# A nanobody at the end of a helix on an anti-sigma factor antagonist

The surface this nanobody covers is the end of a helix, the loop leading out of it and a second loop nearby. It offers a mix of greasy side chains, positive charges and exposed backbone. The target is an anti-sigma factor antagonist from Myxococcales. All structures and outcomes here are predictions from a structural model, plausible but untested by experiment.

Target: MDVQFEQNGGALVVTPRFKRLDAQAAATFRTAVGERVSGARLVVVSLAQVTFIDSSGLAALISVLKRIPAGGQLRLAHANSSVLSLLTLTRLDKVLPSFDTVDKALAG

Starting nanobody: QVQLQESGGGLVQPGGSLRLSCAASGSGVRIWRMGWYRQPPGKQREWVATIDDEDDISYADSVKGRFAISRDNAKNTVYLQMNDLKPEDTAVYYCNALTQDGTSWGQGTQVTVSS

Predicted complex (target, then binder):
């Protein structure tokens, strides 16, 4: 499972290098990313390569969010329209705010 | 909105123990993580311990082996058992919850460790 990490100042940028964040990918993503976020105040997940997320994928994102210290945030970048609709339908858009680009997500 | 009420603070001698409680109430929003933070006099708020909805527990290095966090799901309450208390543990202790609506904080409870 290929996930790229990049430190950008005080933020950690996480880029999954796969198309589907689903049941198959969720556990590995959660583990790989969870180990990296415990000291971060800002985490940006770039969904530029991700075309599909299901309920397991959302749960994996929430599991990562749970490991970020209070006062920190997990922000999404490059989410496609179906992912954005899923976030609204599930009412996760408040805790997983979405931005068009990584640079915008970093700026807040 | 989740409301958090801390209790159990007080004055204790070095080496003593206290048990803090944080009761969560409000409409049925799922709580994903609860935890304790503290603000020592003149210092910034610092993390102490967290427990999530899957019972994954973490502690700050400064309290490992002395403090224990636990949860009672039936009461929507988390506890912080604080043993072998030291003067540097003196702080206002705050409860925190992460929910679908974001982060909520309690009002704090004072813990003072002094002879």
């Amino acid at each position: 499972m290929d996930v790229q990490f990049e430190q950008n100042g005080g933020a950690l940028v996480v880029t999954p290098r796969f198309k589907r964040l689903d049941a198959q990918a969720a556990a590995t993503f959660r583990t790989a990313v969870g180990e990296r976020v415990s000291g971060a105040r800002l985490v940006v997940v770039s969904l530029a390569q991700v075309t599909f997320i299901d309920s397991s994928g959302l749960a994996a994102l929430i599991s990562v969010l749970k490991r970020i210290p209070a006062g920190g945030q997990l922000r999404l970048a490059h989410a496609n329209s179906s992912v954005l609709s899923l976030l609204t339908l599930t009412r996760l858009d408040k805790v997983l705010p979405s931005f068009d680009t990584v640079d915008k997500a970093l700026a807040g | 909105q989740v409301q958090l009420q801390e209790s159990g603070g007080g004055l204790v001698q070095p080496g003593g123990s206290l048990r803090l409680s944080c009761a969560a109430s409000g409409s049925g929003v799922r709580i994903w993580r609860m935890g304790w933070y503290r603000q020592p006099p003149g210092k910034q708020r610092e993390w102490v311990a967290t427990i999530d909805d899957e019972d994954d527990i973490s502690y700050a290095d400064s309290v490992k082996g002395r403090f224990a966090i636990s949860r009672d799901n039936a009461k929507n309450t988390v506890y912080l058992q604080m043993n072998d208390l030291k003067p540097e543990d003196t702080a206002v202790y705050y409860c925190n919850a992460l929910t679908q609506d974001g982060t909520s904080w309690g009002q704090g409870t004072q813990v003072t460790v002094s002879s």

Numbering runs sequentially along each chain, without an antibody scheme. Each trial makes one or more swaps in the template, meaning the best design so far, and is compared with it.

## K66 and the A70 loop

Trial 1 is D53->V in the binder's CDR2, where the aspartate forms a salt bridge with the target's helix residue K66. The variant scores far below the template, and the model cannot place it reliably on the target. Valine has no charge to offer the lysine, which probably accounts for the loss.

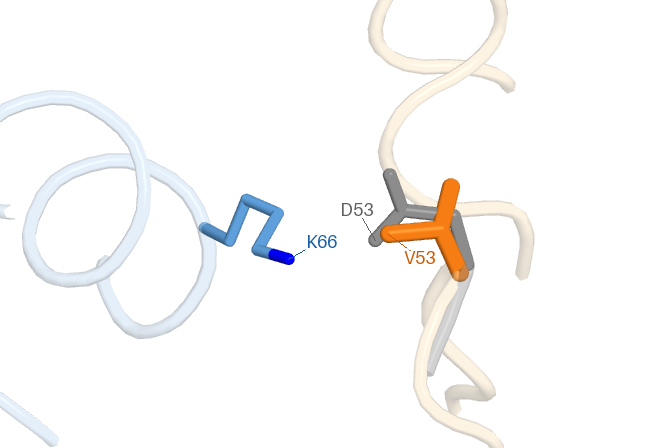
D53->V beside the target's K66, overlaid on the template's pose, with the old side chain gray, the new one orange and target residues blue. Here and below, any dashes link polar atoms that lie close in one sampled model; the description keeps to bonds found in a majority of the models.

Trial 2 moves to CDR3 with T103->E, replacing a threonine that makes no lasting contact with the target. Predicted binding is improved, and this design becomes the template. The glutamate rests against the target's A70 and hydrogen bonds to the backbone of G71, while the binder's framework residue Y37 loses its hydrogen bond to the A70 backbone. The longer side chain seems to bring a polar tip within reach of the loop.

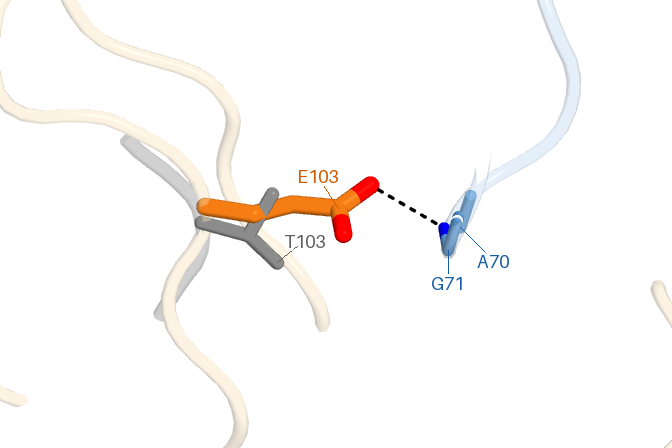
T103->E with the target's A70 and G71.

In trial 3, N96->L changes a CDR3 asparagine that only grazes the target's A70. The result is a poorer predicted binder. Leucine gets no more contact with A70 than asparagine did, and Y37 regains its hydrogen bond, so the contacts leave the drop unexplained.

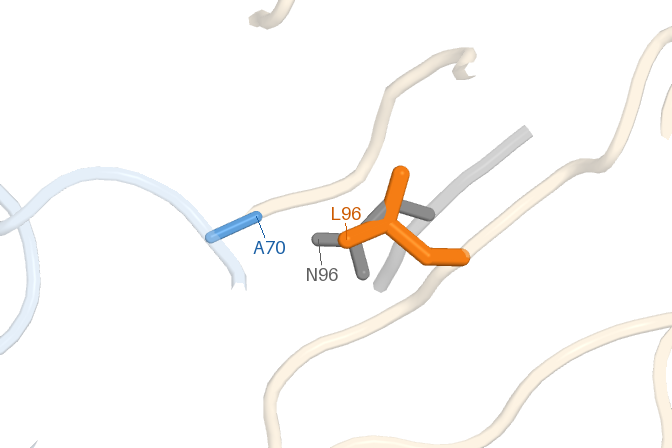
N96->L near the target's A70.

Trial 4, E54->D, shortens a CDR2 side chain that brushes the target's K66. Predicted binding is essentially unchanged, and the template keeps E54. The aspartate does form a salt bridge with K66, the Y37 hydrogen bond returns, and the backbone of the binder's D101 bonds to the target's K94. With the binder's D52 and D53 already paired with K66, another acid may have little to add.

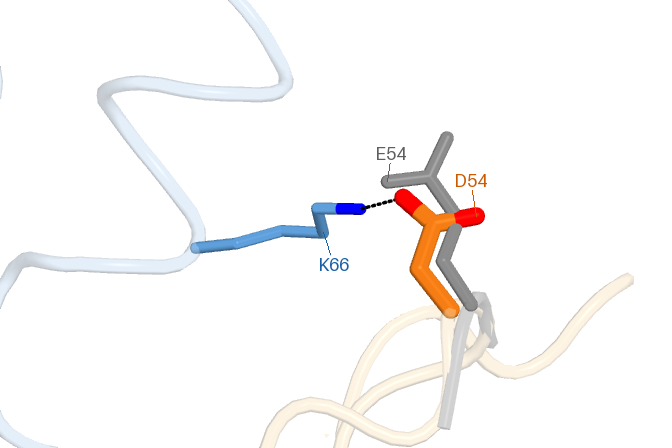
E54->D next to the target's K66.

## Around the end of the helix

The binder's R33, in CDR1, hydrogen bonds to the backbone of the target's K66 and I68, where helix gives way to loop. Trial 5 tests R33->Q. Predicted binding is sharply reduced, and no dependable pose emerges. The end of a helix typically exposes carbonyl oxygens, which suit arginine's long, positively charged hydrogen bond donor. Glutamine can donate too, but is probably too short, or misses the charge.

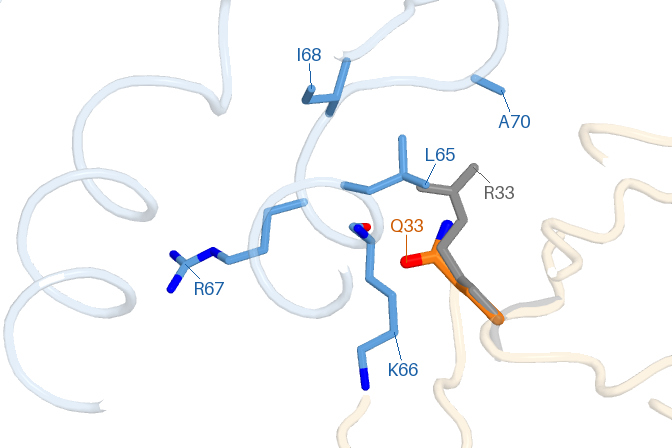
R33->Q overlaid on the template's pose, with the target's stretch from L65 to I68 and A70.

Trial 6 combines R33->V, E54->Q, N96->M and E103->S. In the template, R33 and E103 bond to the target's backbone, while E54 and N96 lightly touch K66 and A70, respectively. The combination scores far below the template and has no clear docking position. Losing R33 could be enough, given trial 5, but the swaps cannot be judged separately.

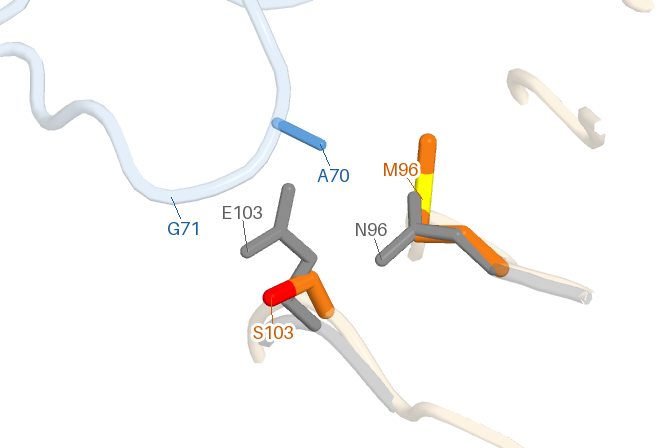
E103->S and N96->M overlaid on the template's pose, near the target's A70 and G71.

Trial 7 returns to the aspartate that pairs with the target's K66, this time with D53->Y. The variant is a much poorer predicted binder, and its placement is uncertain. Small valine and large tyrosine fare alike here, which points to the missing negative charge more than to size.

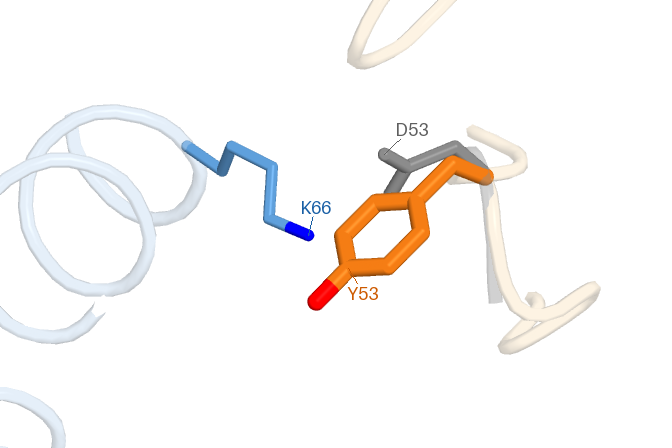
D53->Y beside the target's K66, overlaid on the template's pose.

In trial 8 the swap is L98->E, at a CDR3 leucine that lies against the target's L65 and K66. Predicted binding is greatly reduced, and the model settles on no trustworthy complex. Although a lysine is close by, this spot probably calls for a nonpolar partner for L65 and the hydrocarbon stem of K66. A carboxylate would be costly to bury there.

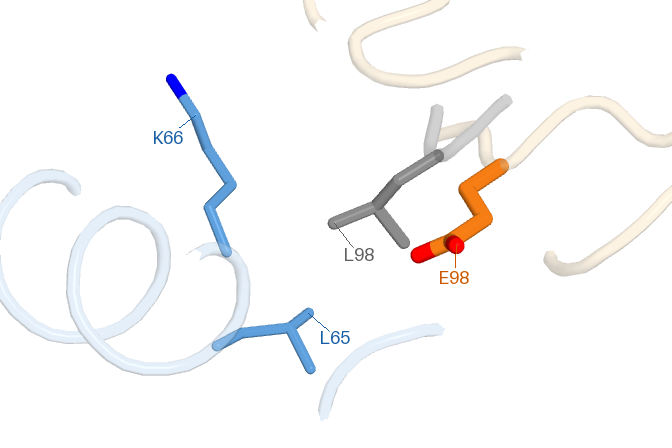
L98->E with the target's L65 and K66.

Trial 9, R33->F, puts an aromatic ring in place of the arginine that bonds to the backbone of K66 and I68. It scores far below the template, with no reliable pose. Phenylalanine's side chain cannot donate hydrogen bonds, and bulk alone appears to be no substitute.

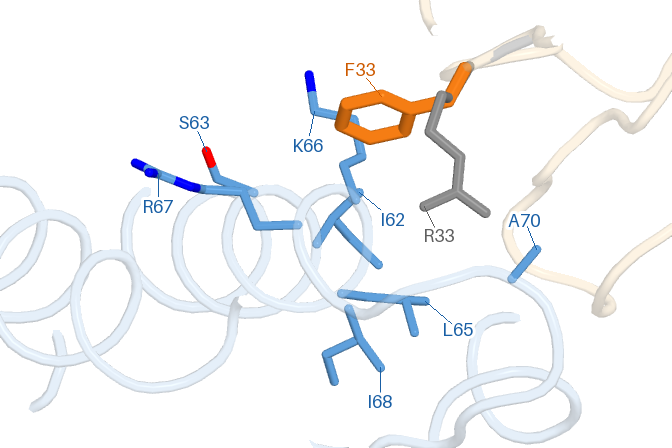
R33->F overlaid on the template's pose, with target residues including K66, R67 and I68.

Trial 10 makes R33->V, D53->S, L98->F and T99->Y together. The first three old residues meet the target's helix end around K66, and T99 skims its V95. This is a far poorer predicted binder, which the model cannot dock with any certainty. The changes at 33 and 53 are likely suspects, so we learn little about aromatics at 98 or 99.

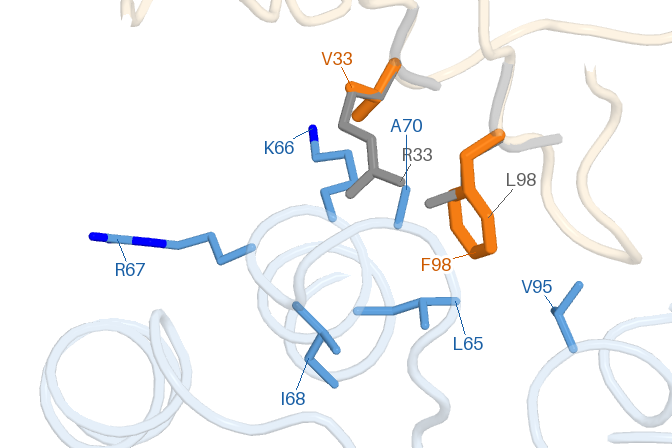
R33->V and L98->F overlaid on the template's pose, with target residues including L65, K66, I68 and V95.

## The V95 side of the interface

Trial 11 is G102->R, at a CDR3 glycine in faint contact with the target's V95. Predicted binding is strongly reduced. The arginine stays just as marginal to V95, and the Y37 hydrogen bond to A70 reappears, so the contacts give no explanation. Perhaps CDR3 needs glycine's flexibility, or a positive charge is unwelcome near the target's basic residues.

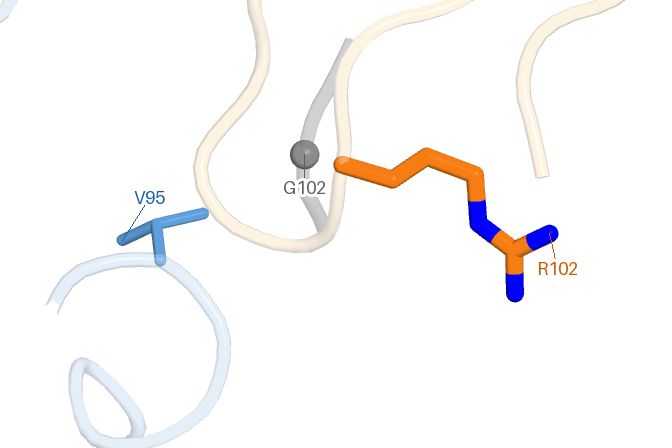
G102->R near the target's V95.

Trial 12 brings together W32->M, R33->Y, D101->Q and E103->N. The binder's W32 sits against the target's I62, K66, L92 and V95, and D101 grazes K94 and V95. R33 and E103 supply their bonds to the target's backbone. The design scores far below the template and lacks a credible pose. Removing the arginine may again be sufficient, and methionine's own effect at 32 stays unknown.

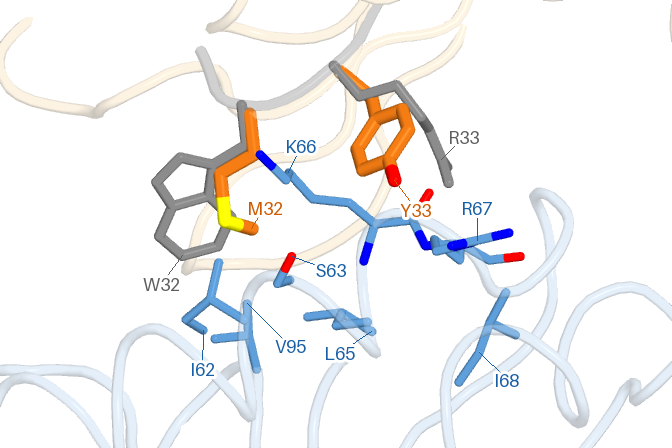
R33->Y and W32->M overlaid on the template's pose, with target residues including I62, K66, I68 and V95.

In trial 13, R33->Y and E103->S replace those same backbone partners, while T99->A and D101->A trim side chains at the fringe of the target's V95. Predicted binding is again greatly reduced, with the nanobody's position unresolved. The result fits a need for R33, although it cannot be assigned to any one swap.

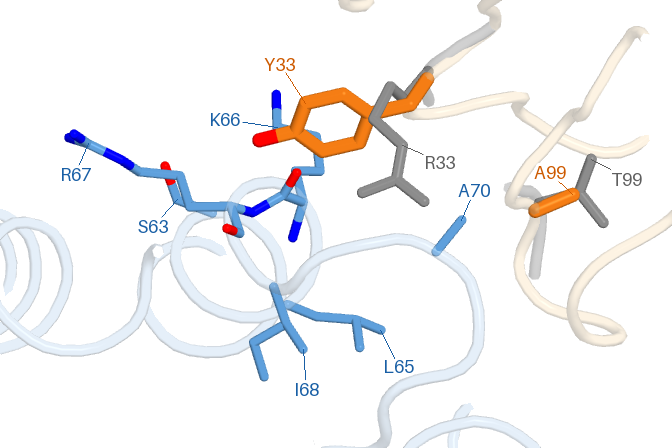
R33->Y and T99->A overlaid on the template's pose, with target residues including K66, I68 and A70.

## From K66 to G71

The binder's D52, in CDR2, both leans on the target's K66 and forms a salt bridge with it. Trial 14 tries D52->W. The variant is a much poorer predicted binder, and its pose shifts. The tryptophan lies against L65 and K66, and the framework's W47 now meets A70. However, the salt bridge is gone, W32 leaves K66, and R33 loses its bonds to K66 and I68. The large ring seems to win its contacts by displacing more valuable ones.

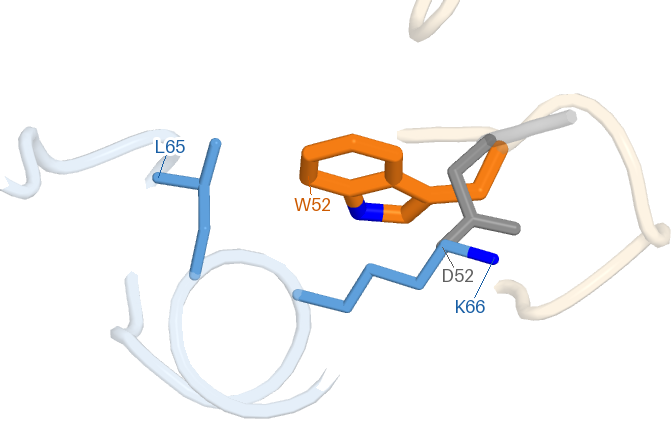
D52->W with the target's L65 and K66, the old binder overlaid on the new pose.

Trial 15, E103->Y, replaces the glutamate that touches the target's A70 and bonds to G71. It scores below the template. Tyrosine keeps the A70 contact and Y37 recovers its hydrogen bond, but the bond to G71 disappears. The binder's Q100 also loses its hydrogen bonds to the backbone of the target's T90 and R91, along with its packing against R91. The ring may be disturbing how CDR3 sits.

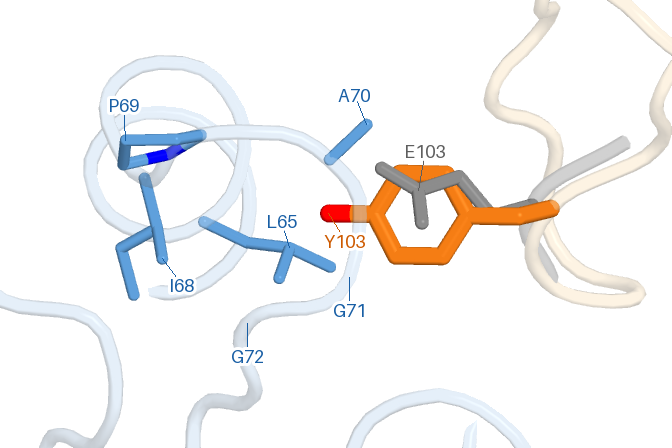
E103->Y with the target's L65 and the loop from I68 to G72.

Trial 16 changes the same partner of A70 and G71 with E103->A. Predicted binding is reduced by a large margin. Alanine makes no sustained contact with the target. Position 103 therefore seems to reward both reach and a well-placed hydrogen bond: threonine and alanine provide neither, tyrosine provides reach, and glutamate provides both.

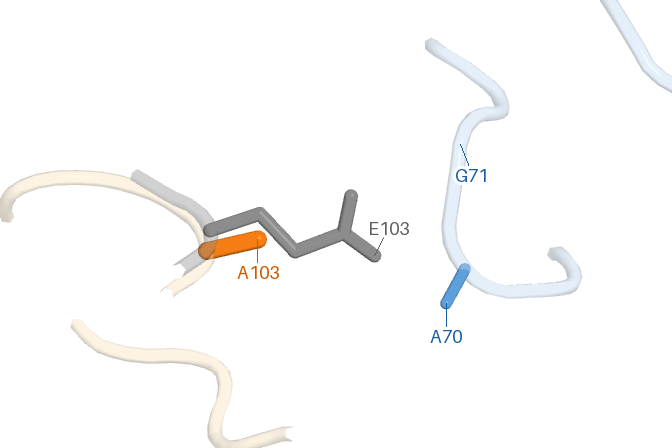
E103->A with the target's A70 and G71.

Trial 17 combines R33->S, D53->N, D101->E and G102->T. R33 and D53 engage the target's helix end, while D101 and G102 sit at the margin near K94 and V95. The variant scores far below the template, and no convincing complex forms in the model. Positions 33, 53 and 102 have each proved sensitive alone, so any of them could be responsible.

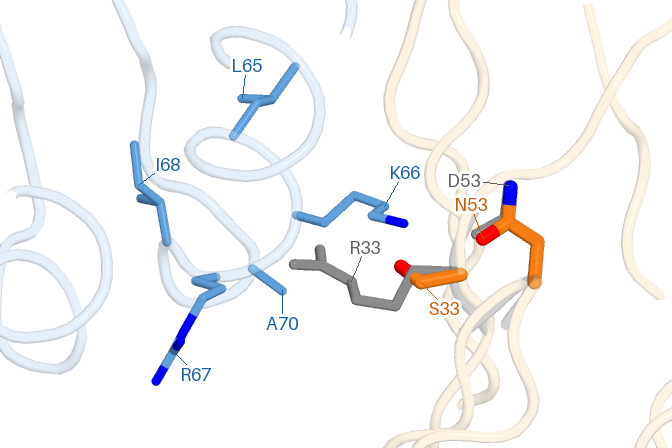
R33->S and D53->N overlaid on the template's pose, with the target's stretch from L65 to I68 and A70.

## CDR1 and the patch around L92

Trial 18 is W32->F, at the CDR1 tryptophan that rests on the target's I62, K66, L92 and V95. This is a better predicted binder, and it becomes the template. Phenylalanine keeps I62, K66 and L92 but gives up V95. The smaller ring may fit this largely nonpolar patch more comfortably, though the contacts alone do not show why it helps.

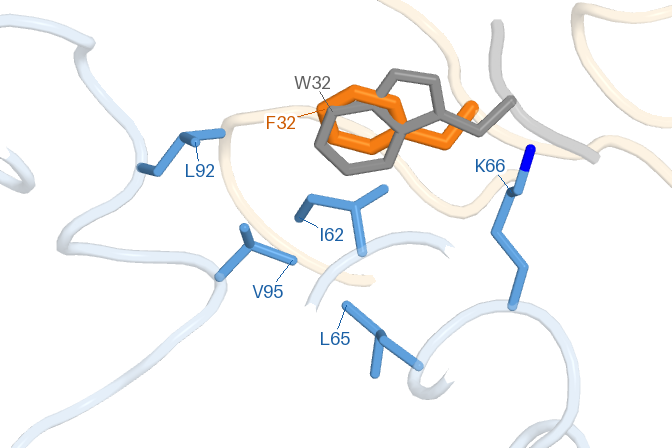
W32->F with the target's I62, L65, K66, L92 and V95.

Trial 19 makes G28->D and V29->A in CDR1, where neither residue has a persistent target contact. It adds T99->S and D101->E in CDR3, where the old residues brush the target's V95 and K94, respectively. Predicted binding is improved, and all four swaps are kept. D28 forms a salt bridge with the target's R91, which A29 also touches lightly. S99 still grazes V95, and E101 has no stable contact. The new charge pair is an appealing explanation, but no variant tests it alone.

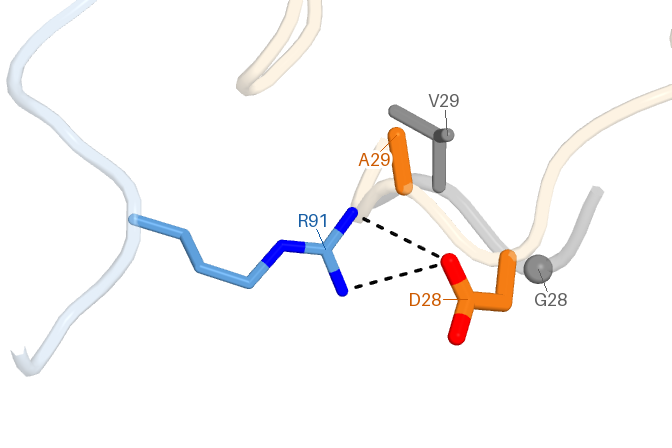
G28->D and V29->A with the target's R91.

## The whole interface

The design from trial 19 is the best overall. It carries G28->D, V29->A, W32->F, T99->S, D101->E and T103->E, scores far above the starting nanobody, and has a confidently predicted interface.

Final nanobody: QVQLQESGGGLVQPGGSLRLSCAASGSDARIFRMGWYRQPPGKQREWVATIDDEDDISYADSVKGRFAISRDNAKNTVYLQMNDLKPEDTAVYYCNALSQEGESWGQGTQVTVSS

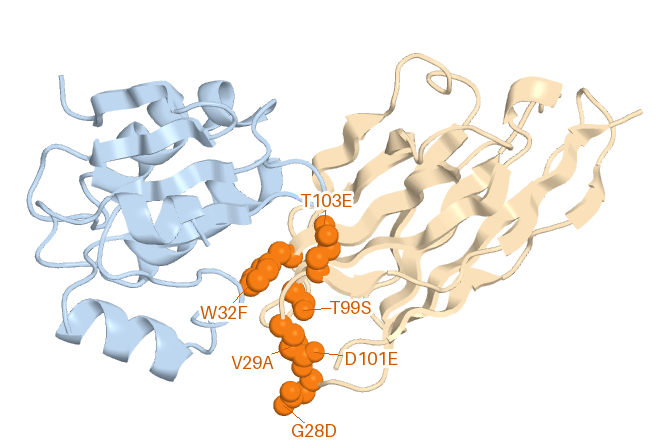
The final complex, with the target pale blue, the binder pale orange and side chains that differ from the start as orange spheres.

The predictions favor a binder built around the target's K66 and the helix end. That means arginine at binder position 33 for the backbone of K66 and I68, aspartates at 52 and 53 for the lysine's charge, and nonpolar leucine at 98 against L65 and K66. At 32, phenylalanine is preferred to tryptophan for the patch formed by I62, K66 and L92.

Along the loops, they favor glutamate at 103 to reach A70 and the G71 backbone, with the framework's Y37 and W105 also resting on A70. The binder's Q100 meets T90 and R91, though it is never swapped. An aspartate at 28 facing R91 looks useful, but has only been seen alongside other changes.

The changes to avoid are replacing R33, removing the charge at 53, and putting a bulky ring at 52, an acid at 98, leucine at 96, arginine at 102, or alanine or tyrosine at 103. Extra contacts are no guarantee either: another salt bridge to K66 from position 54 leaves predicted binding about where it was.